Nanobody replacements against a Paenibacillus DUF4280 protein

A loop methionine stood out at the binding site of this target, a DUF4280 domain-containing protein from Paenibacillus. It offered a flexible, nonpolar side chain amid polar and charged residues.

Target sequence: MSGGGNESATIIAGQGASESYVVAGAIISCNWGTKRMRLKTPLSHGVYIQKQAQLNIGDYMLGTNIMPFERCMSQSNPAVVAAGGIAPCTPIIALPWTNGKTETKVGGLPALLNCSKNSCLYCGTISIEDDGQGV

Starting nanobody (VHH): QVQLVESGGGLVQPGGSLRLSCAASGSTFRFYYMGWYRQAPGEQRESVASMNYHGGTNYADSVKGRFTISRDNAKNTVALQMNSLKPEDTAVYYCHAEDSGVDPSDNYWGQGTQVTVSS

A model of the two together, with the target as the first chain:
């Protein structure tokens, strides 16, 4: 594997075309949200793919990496119930992304993959719809 | 630009059914947050039903169990099946679309279609 903790890194795609590394600018969604959002990293881990900061499974902090999906429609969200079915998105994301690339470390944690998932405590599934490498 | 055209409104007796349809024109319909709103004379426009781009739905309490929102991406349409209609459902019904893309999005409204429920 190439790539590492330096400012210039090469991408090594997984076997076949079904697996890819995720960079800042990737598009994510919540299945109960009303708007898709881009993943962010204000501070790079020092690993880049074509000058785009590579992400890891630790990039899940609300307001830092993951922005609210505008509005929420989840009936598991008390604000949604109180407002009659839709309310501002205020996600609670307590755990790292799953399905990272354990053999590839970015900033000391497994690299984030297009197949990685996260969840909101209000029963939302957060998916990566675009790995950001084509931006 | 997205243009929305509603159809299927009319006069119906209490307990009857109507199916409203909204045809969307423009680019990709797939990523739109779609909804139906209604407005009775002298009242504010209210949300009736909506569907996000993943198929998640929301209904006003007054219509739950009676109305069903659906979409057909192949035909670029969204529909509202209205069953067990009541006089209080009388209103102009509007189709609404909002682009759920990552950039700031525009809101689009149809011209409205009248639904009248009376005996």
């Amino acid at each position: 594997m190439s790539g590492g903790g330096n400012e210039s890194a090469t991408i090594i795609a997984g076997q076949g075309a079904s697996e890819s590394y995720v960079v800042a600018g990737a598009i994510i969604s919540c299945n109960w949200g009303t708007k898709r959002m881009r993943l962010k990293t204000p501070l790079s881990h020092g690993v880049y793919i074509q000058k785009q900061a590579q992400l890891n499974i630790g990039d899940y902090m609300l307001g830092t990496n993951i922005m609210p999906f505008e509005r929420c429609m989840s009936q598991s969200n008390p604000a949604v119930v109180a407002a009659g079915g839709i309310a501002p998105c205020t996600p609670i994301i307590a755990l790292p992304w799953t399905n990272g690339k354990t053999e590839t470390k970015v900033g000391g944690l497994p690299a984030l993959l297009n197949c990685s998932k996260n969840s909101c405590l209000y029963c939302g599934t957060i998916s990566i719809e675009d790995d950001g490498q084509g931006v | 630009q997205v243009q929305l055209v509603e159809s299927g409104g009319g006069l119906v007796q209490p307990g009857g059914s109507l199916r409203l349809s909204c045809a969307a024109s423009g680019s990709t319909f797939r990523f739109y947050y779609m909804g139906w709103y209604r407005q009775a004379p002298g009242e504010q426009r209210e949300s009736v039903a909506s569907m996000n781009y993943h198929g998640g739905t929301n209904y006003a309490d007054s219509v739950k169990g009676r109305f069903t929102i659906s979409r057909d991406n192949a035909k670029n349409t969204v529909a509202l099946q209205m069953n067990s209609l009541k006089p209080e459902d009388t209103a102009v019904y509007y189709c609404h679309a909002e682009d759920s893309g990552v950039d700031p999005s525009d809101n689009y409204w149809g011209q409205g279609t009248q639904v009248t429920v009376s005996s």

Residues are numbered sequentially along each chain, without an antibody numbering scheme. All structures and binding effects were computed, and none has been checked by experiment.

That methionine, Met73, lay against the nanobody's Tyr33 in CDR1 and Asn52 in CDR2. CDR2 also followed the target from Ser29 to Arg36, while CDR3 met Ile27, Lys35 to Arg38, and Arg71. Each mutant was made from and compared with the reference, the best design up to that point.

Mutant 1. N52T with N58L, both in CDR2, was predicted to bind far worse. Asn52 had hydrogen-bonded to the backbone of target Asn31 and Gly33, and Asn58 had rested on target Gly85. The mutant could not be docked reliably. Threonine may have been too short to preserve those bonds, but the two replacements could not be separated.

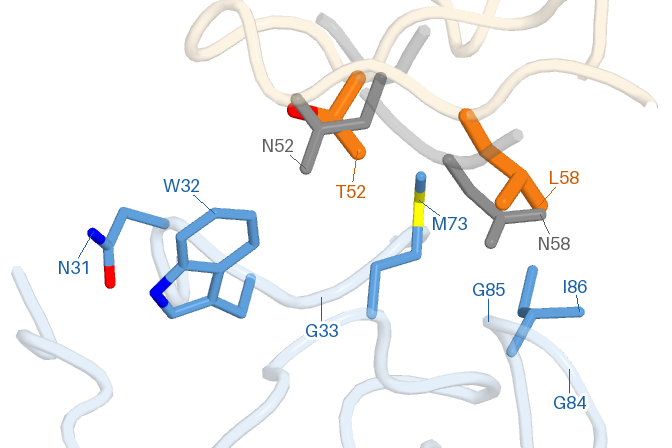
N52T and N58L near target Asn31, Gly33, Met73 and Gly85, with old side chains gray, new ones orange and target residues blue. The close-ups each come from a single predicted structure, whose polar contacts are dashed; a bond that most other predictions lack is treated as absent in the text.

Mutant 2. H54L, in CDR2, ranked far lower. His54 had hydrogen-bonded to target Ser29 and lain against Asn31, whereas the mutant had no dependable pose. Leucine's side chain cannot form hydrogen bonds, which probably suited this polar patch poorly.

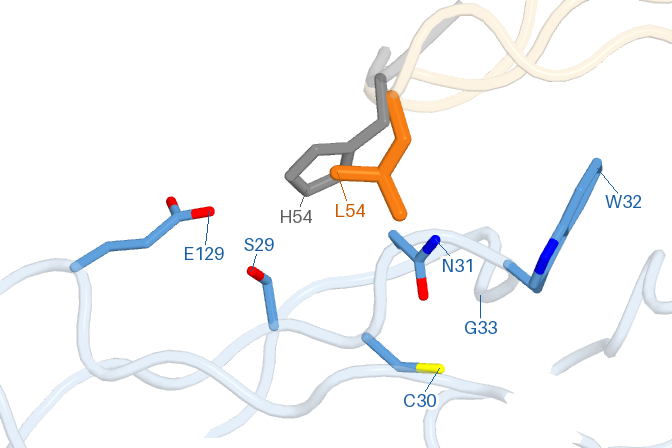
H54L overlaid on the earlier pose, near target Ser29, Asn31 and Glu129.

Mutant 3. With Y53E in CDR2 and E98D in CDR3, computed binding fell sharply. Tyr53 had covered target Ser29 and Thr34 through Arg36. Glu98 had formed a salt bridge with target Arg71, close to the like-charged Glu70. No convincing complex emerged, and either the charge at 53 or the shorter reach at 98 could have been responsible.

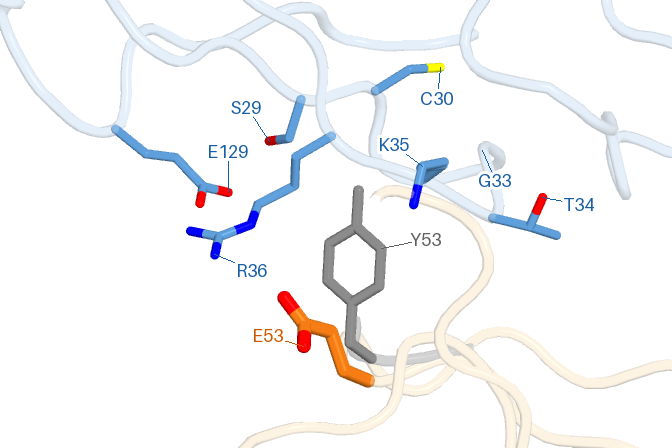
Y53E overlaid on the earlier pose, beside target Ser29, Thr34, Lys35 and Arg36.

Mutant 4. N52G alone was far inferior by the score. Glycine removed the amide that had bonded to the target backbone and leaned on Met73, and the pose became uncertain. Made in isolation, this replacement suggested that the Asn52 side chain anchored CDR2.

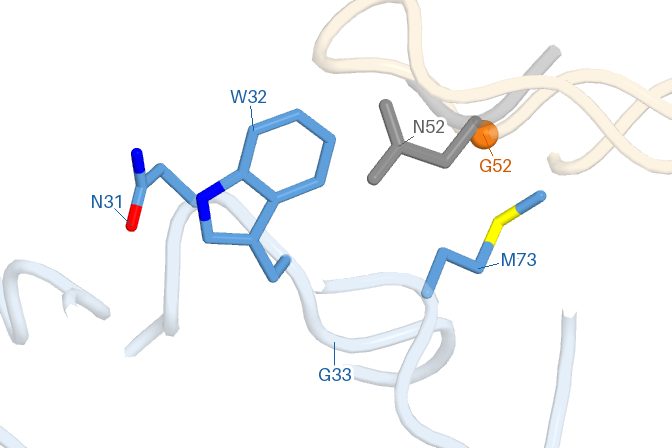
N52G next to target Asn31, Trp32, Gly33 and Met73.

Mutant 5. The predicted effect of N52D with S100A was strongly negative, and no trustworthy pose was found. Aspartate has asparagine's shape but cannot donate hydrogen bonds to backbone carbonyls. Ser100, in CDR3, had bonded to target Arg36 backbone to backbone, which alanine could also do in principle. Position 52 was thus the likelier cause.

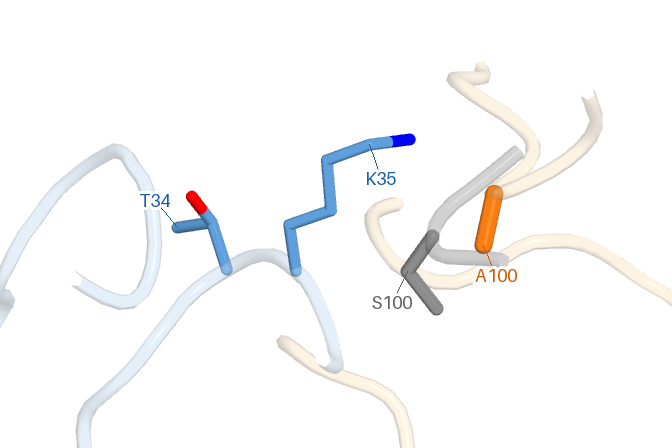
S100A overlaid on the earlier pose, by target Thr34 and Lys35.

Mutant 6. Y33F with N52E ranked far below the reference. Tyr33 had lain on target Thr34 and Met73, and phenylalanine removed only its hydroxyl. Glutamate brought extra length and a charge to Asn52's place against the target backbone. That seemed the greater disturbance, though no reliable pose was available to show it.

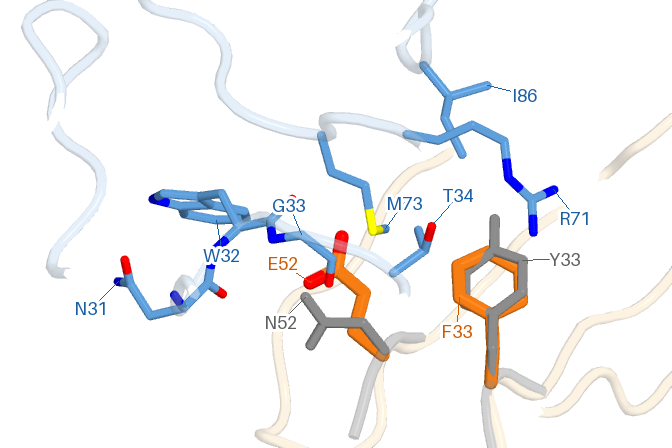
Y33F and N52E overlaid on the earlier pose, near target Asn31, Gly33, Thr34 and Met73.

Mutant 7. P104Q, in CDR3, was predicted to bind better. Pro104 had only grazed target Lys35, but Gln104 hydrogen-bonded to it through its own backbone, and the nanobody's Tyr33 gained contact with target Ile86. Removing the proline ring may have let the loop settle more favorably. This mutant became the reference.

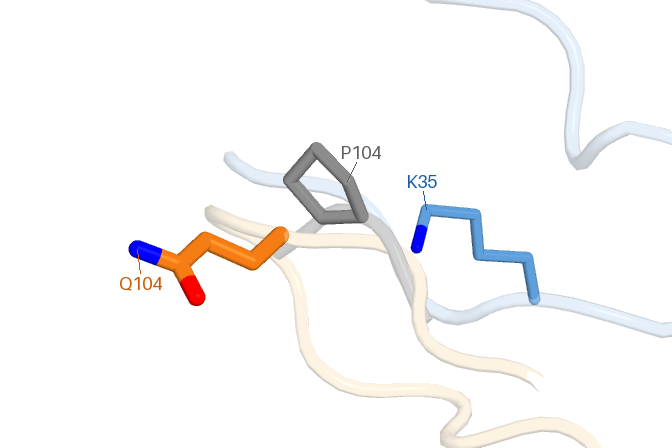
P104Q beside target Lys35.

Mutant 8. H54L, repeated on the new reference, again sent computed binding far down. Here His54 had hydrogen-bonded to both Ser29 and Glu129 of the target. Leucine once more gave no credible pose, strengthening the inference that this position needed a polar side chain.

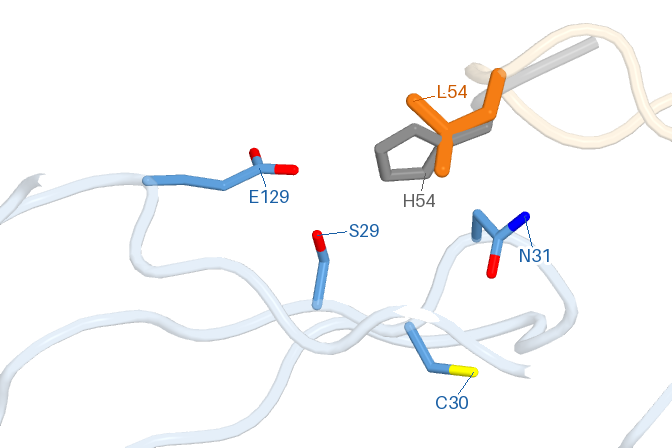
H54L overlaid on the earlier pose, facing target Ser29, Asn31 and Glu129.

Mutant 9. F31G in CDR1 with S100N was inferior by the score. Gly31 scarcely reached target Arg36, on which Phe31 had rested. Asn100 lay against target Lys35 without Ser100's backbone bond to Arg36. The nanobody's Val102 also left target Met37, while Tyr53 gained a bond to the backbone of target Cys30. Reduced packing around Arg36 and Met37 was a plausible cost, attributable to neither replacement alone.

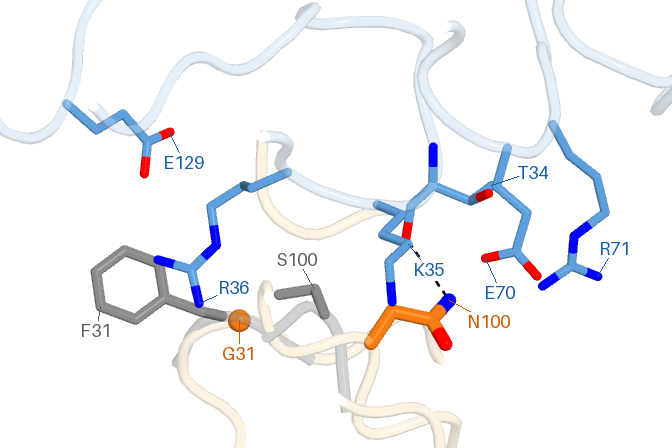
F31G and S100N around target Thr34, Lys35 and Arg36.

Mutant 10. Y33F with S50D, in CDR2, ranked lower. Phe33 kept the contacts with target Thr34, Met73 and Ile86 but lost the one Tyr33 had made with Arg71 in this reference. Asp50, like serine, only brushed Met73. The nanobody's Tyr53 lost contacts along target Gly33 to Lys35, so the missing hydroxyl or the added charge may have shifted CDR2.

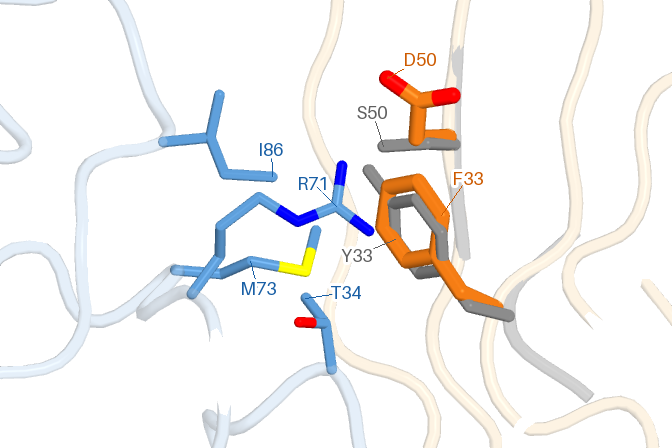
Y33F and S50D near target Thr34, Arg71, Met73 and Ile86.

Mutant 11. For D103Y, in CDR3, the predicted effect was negative. Asp103 had formed a salt bridge with target Arg38 in the reference, while Tyr103 found no lasting partner. The bond from neighboring Gln104 to target Lys35 also disappeared. An acid apparently suited the arginine better than an aromatic ring did.

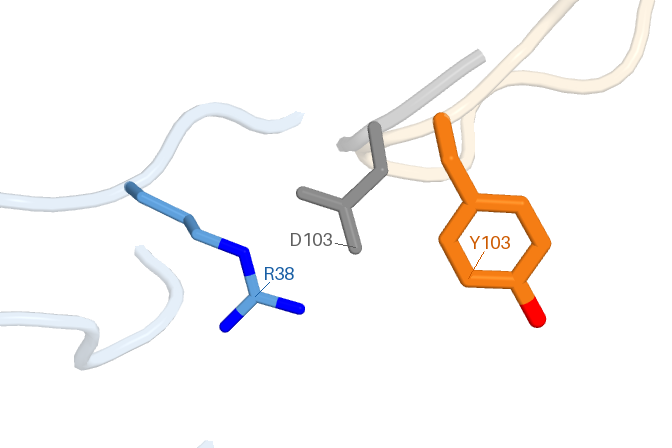
D103Y near target Arg38.

Mutant 12. S100Q was predicted to bind worse. Gln100 traded serine's backbone bond with target Arg36 for a bond to the Thr34 backbone and packing on Thr34 and Lys35. The nanobody's Tyr53 lost contact with target Gly33. The longer side chain may have crowded this loop despite its new contacts.

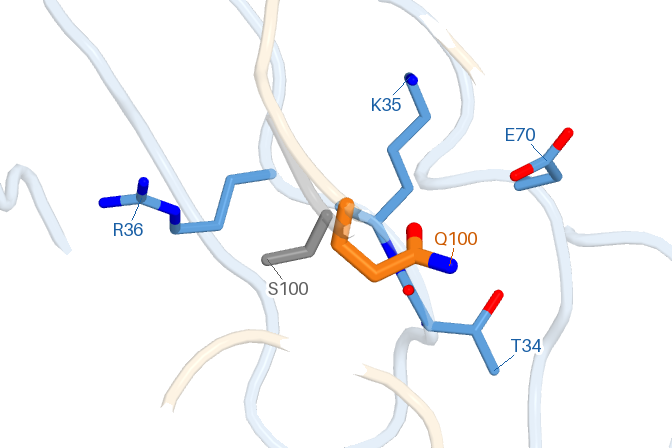
S100Q alongside target Thr34, Lys35 and Arg36.

Mutant 13. Computed binding went up with N58V. Asn58 had rested on target Gly85, and Val58 reached Met73 as well, probably giving the methionine a welcome nonpolar neighbor. The gain came even though the nanobody's Ser100 lost its backbone bond to target Arg36, so that bond appeared dispensable. Val58 joined Gln104 in the reference.

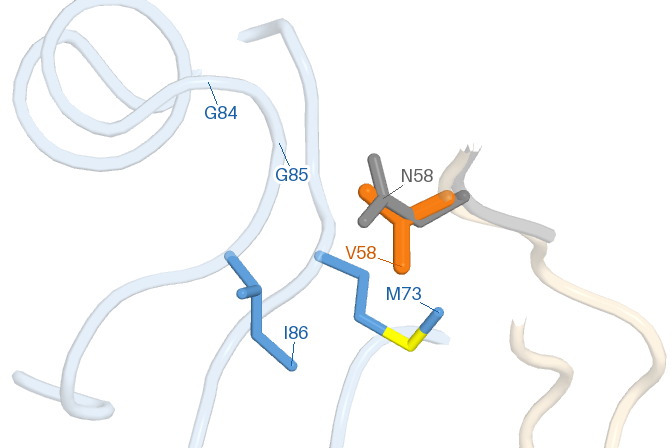
N58V beside target Met73, Gly85 and Ile86.

Mutant 14. Y53L ranked about level with the reference and was not kept. Tyr53 had spanned target Ser29 and Gly33 through Arg36, bonding to the Lys35 backbone, yet Leu53 touched only Arg36. The nanobody's Tyr33 regained contact with target Arg71, while Gln104 lost its bond to Lys35. The contacts did not explain why so much loss cost so little.

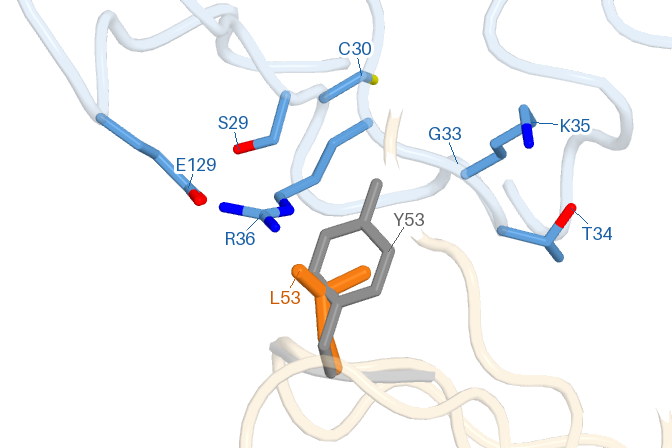
Y53L along target Ser29 and Gly33 through Arg36.

Mutant 15. H54S with G56T, both in CDR2, was superior by the score. Ser54 exchanged histidine's bonds to target Ser29 and Glu129 for one to the Asn31 backbone. Thr56 lay against target Trp32 and Met73, which glycine had hardly reached. The nanobody's Tyr53 gained bonds to the target backbone at Cys30 and Gly33, and Tyr33 met Arg71. CDR2 seemed to fit more snugly, though neither replacement could be credited alone. Both entered the reference.

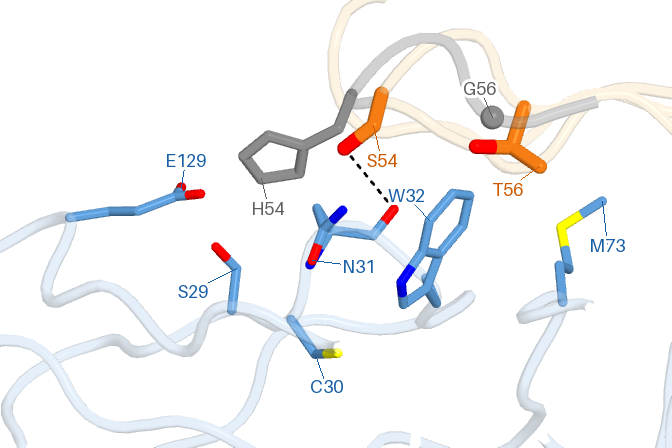
H54S and G56T near target Ser29, Asn31, Trp32 and Met73.

Mutant 16. Y33A with Y53L was predicted to bind far worse, with no dependable pose. Tyr33 had contacted target Thr34, Arg71, Met73 and Ile86, a span beyond alanine's reach. Since Y53L had been neutral earlier, losing the ring at 33 was the likelier cause, although Tyr53's newer backbone bonds may also have mattered.

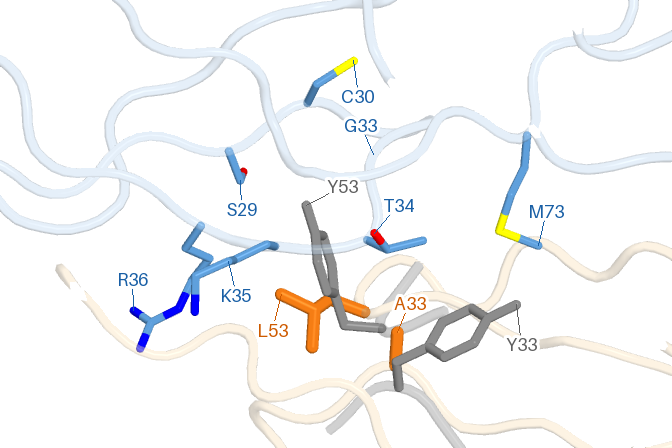
Y33A and Y53L near target Gly33, Thr34, Arg36 and Met73.

Mutant 17. Y59N, in CDR2, left computed binding essentially unchanged and was not adopted. Tyr59 had made no sustained contact, and Asn59 merely skimmed target Gly84, consistent with a position at the interface's edge.

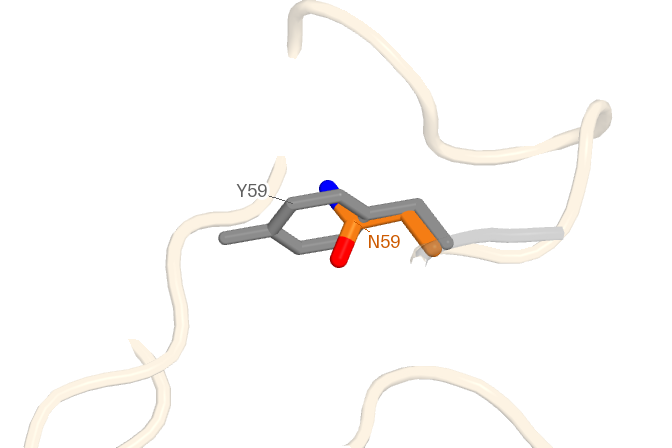
Y59N, with no target residue close enough to be drawn.

The best design overall was mutant 15, carrying H54S, G56T, N58V and P104Q. It ranked far above the starting nanobody, and its interface was modeled with confidence.

Final sequence: QVQLVESGGGLVQPGGSLRLSCAASGSTFRFYYMGWYRQAPGEQRESVASMNYSGTTVYADSVKGRFTISRDNAKNTVALQMNSLKPEDTAVYYCHAEDSGVDQSDNYWGQGTQVTVSS

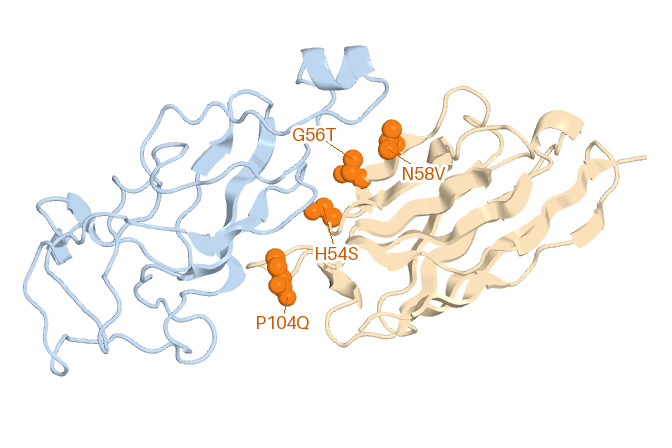
The final complex, with the target pale blue, the nanobody pale orange and side chains that differ from the start as orange spheres.

The predictions favored a binder that hydrogen-bonded to the target backbone from Cys30 to Gly33 and enclosed Met73. Asn52 did both, and every mutant that replaced it ranked far lower. Position 54 appeared to need a polar side chain, serine or histidine, and rejected leucine. Around Met73, the preferred set was aromatic Tyr33 with compact, branched Thr56 and Val58. Tyr53 made broad contacts, although leucine matched it in one background.

Toward the target's basic residues, the favored design kept Phe31 on Arg36, acidic Asp103 on Arg38, and Val102 across Ile27 and Arg36 to Arg38. Glu98 paired with Arg71 but was never varied alone. Small serine was preferred at 100, and glutamine over proline at 104. The predictions argued against longer amides at 100, losing the acid at 103 and, less certainly because those replacements came in pairs, removing the rings at 31 and 33 or adding acids at 50, 52 and 53.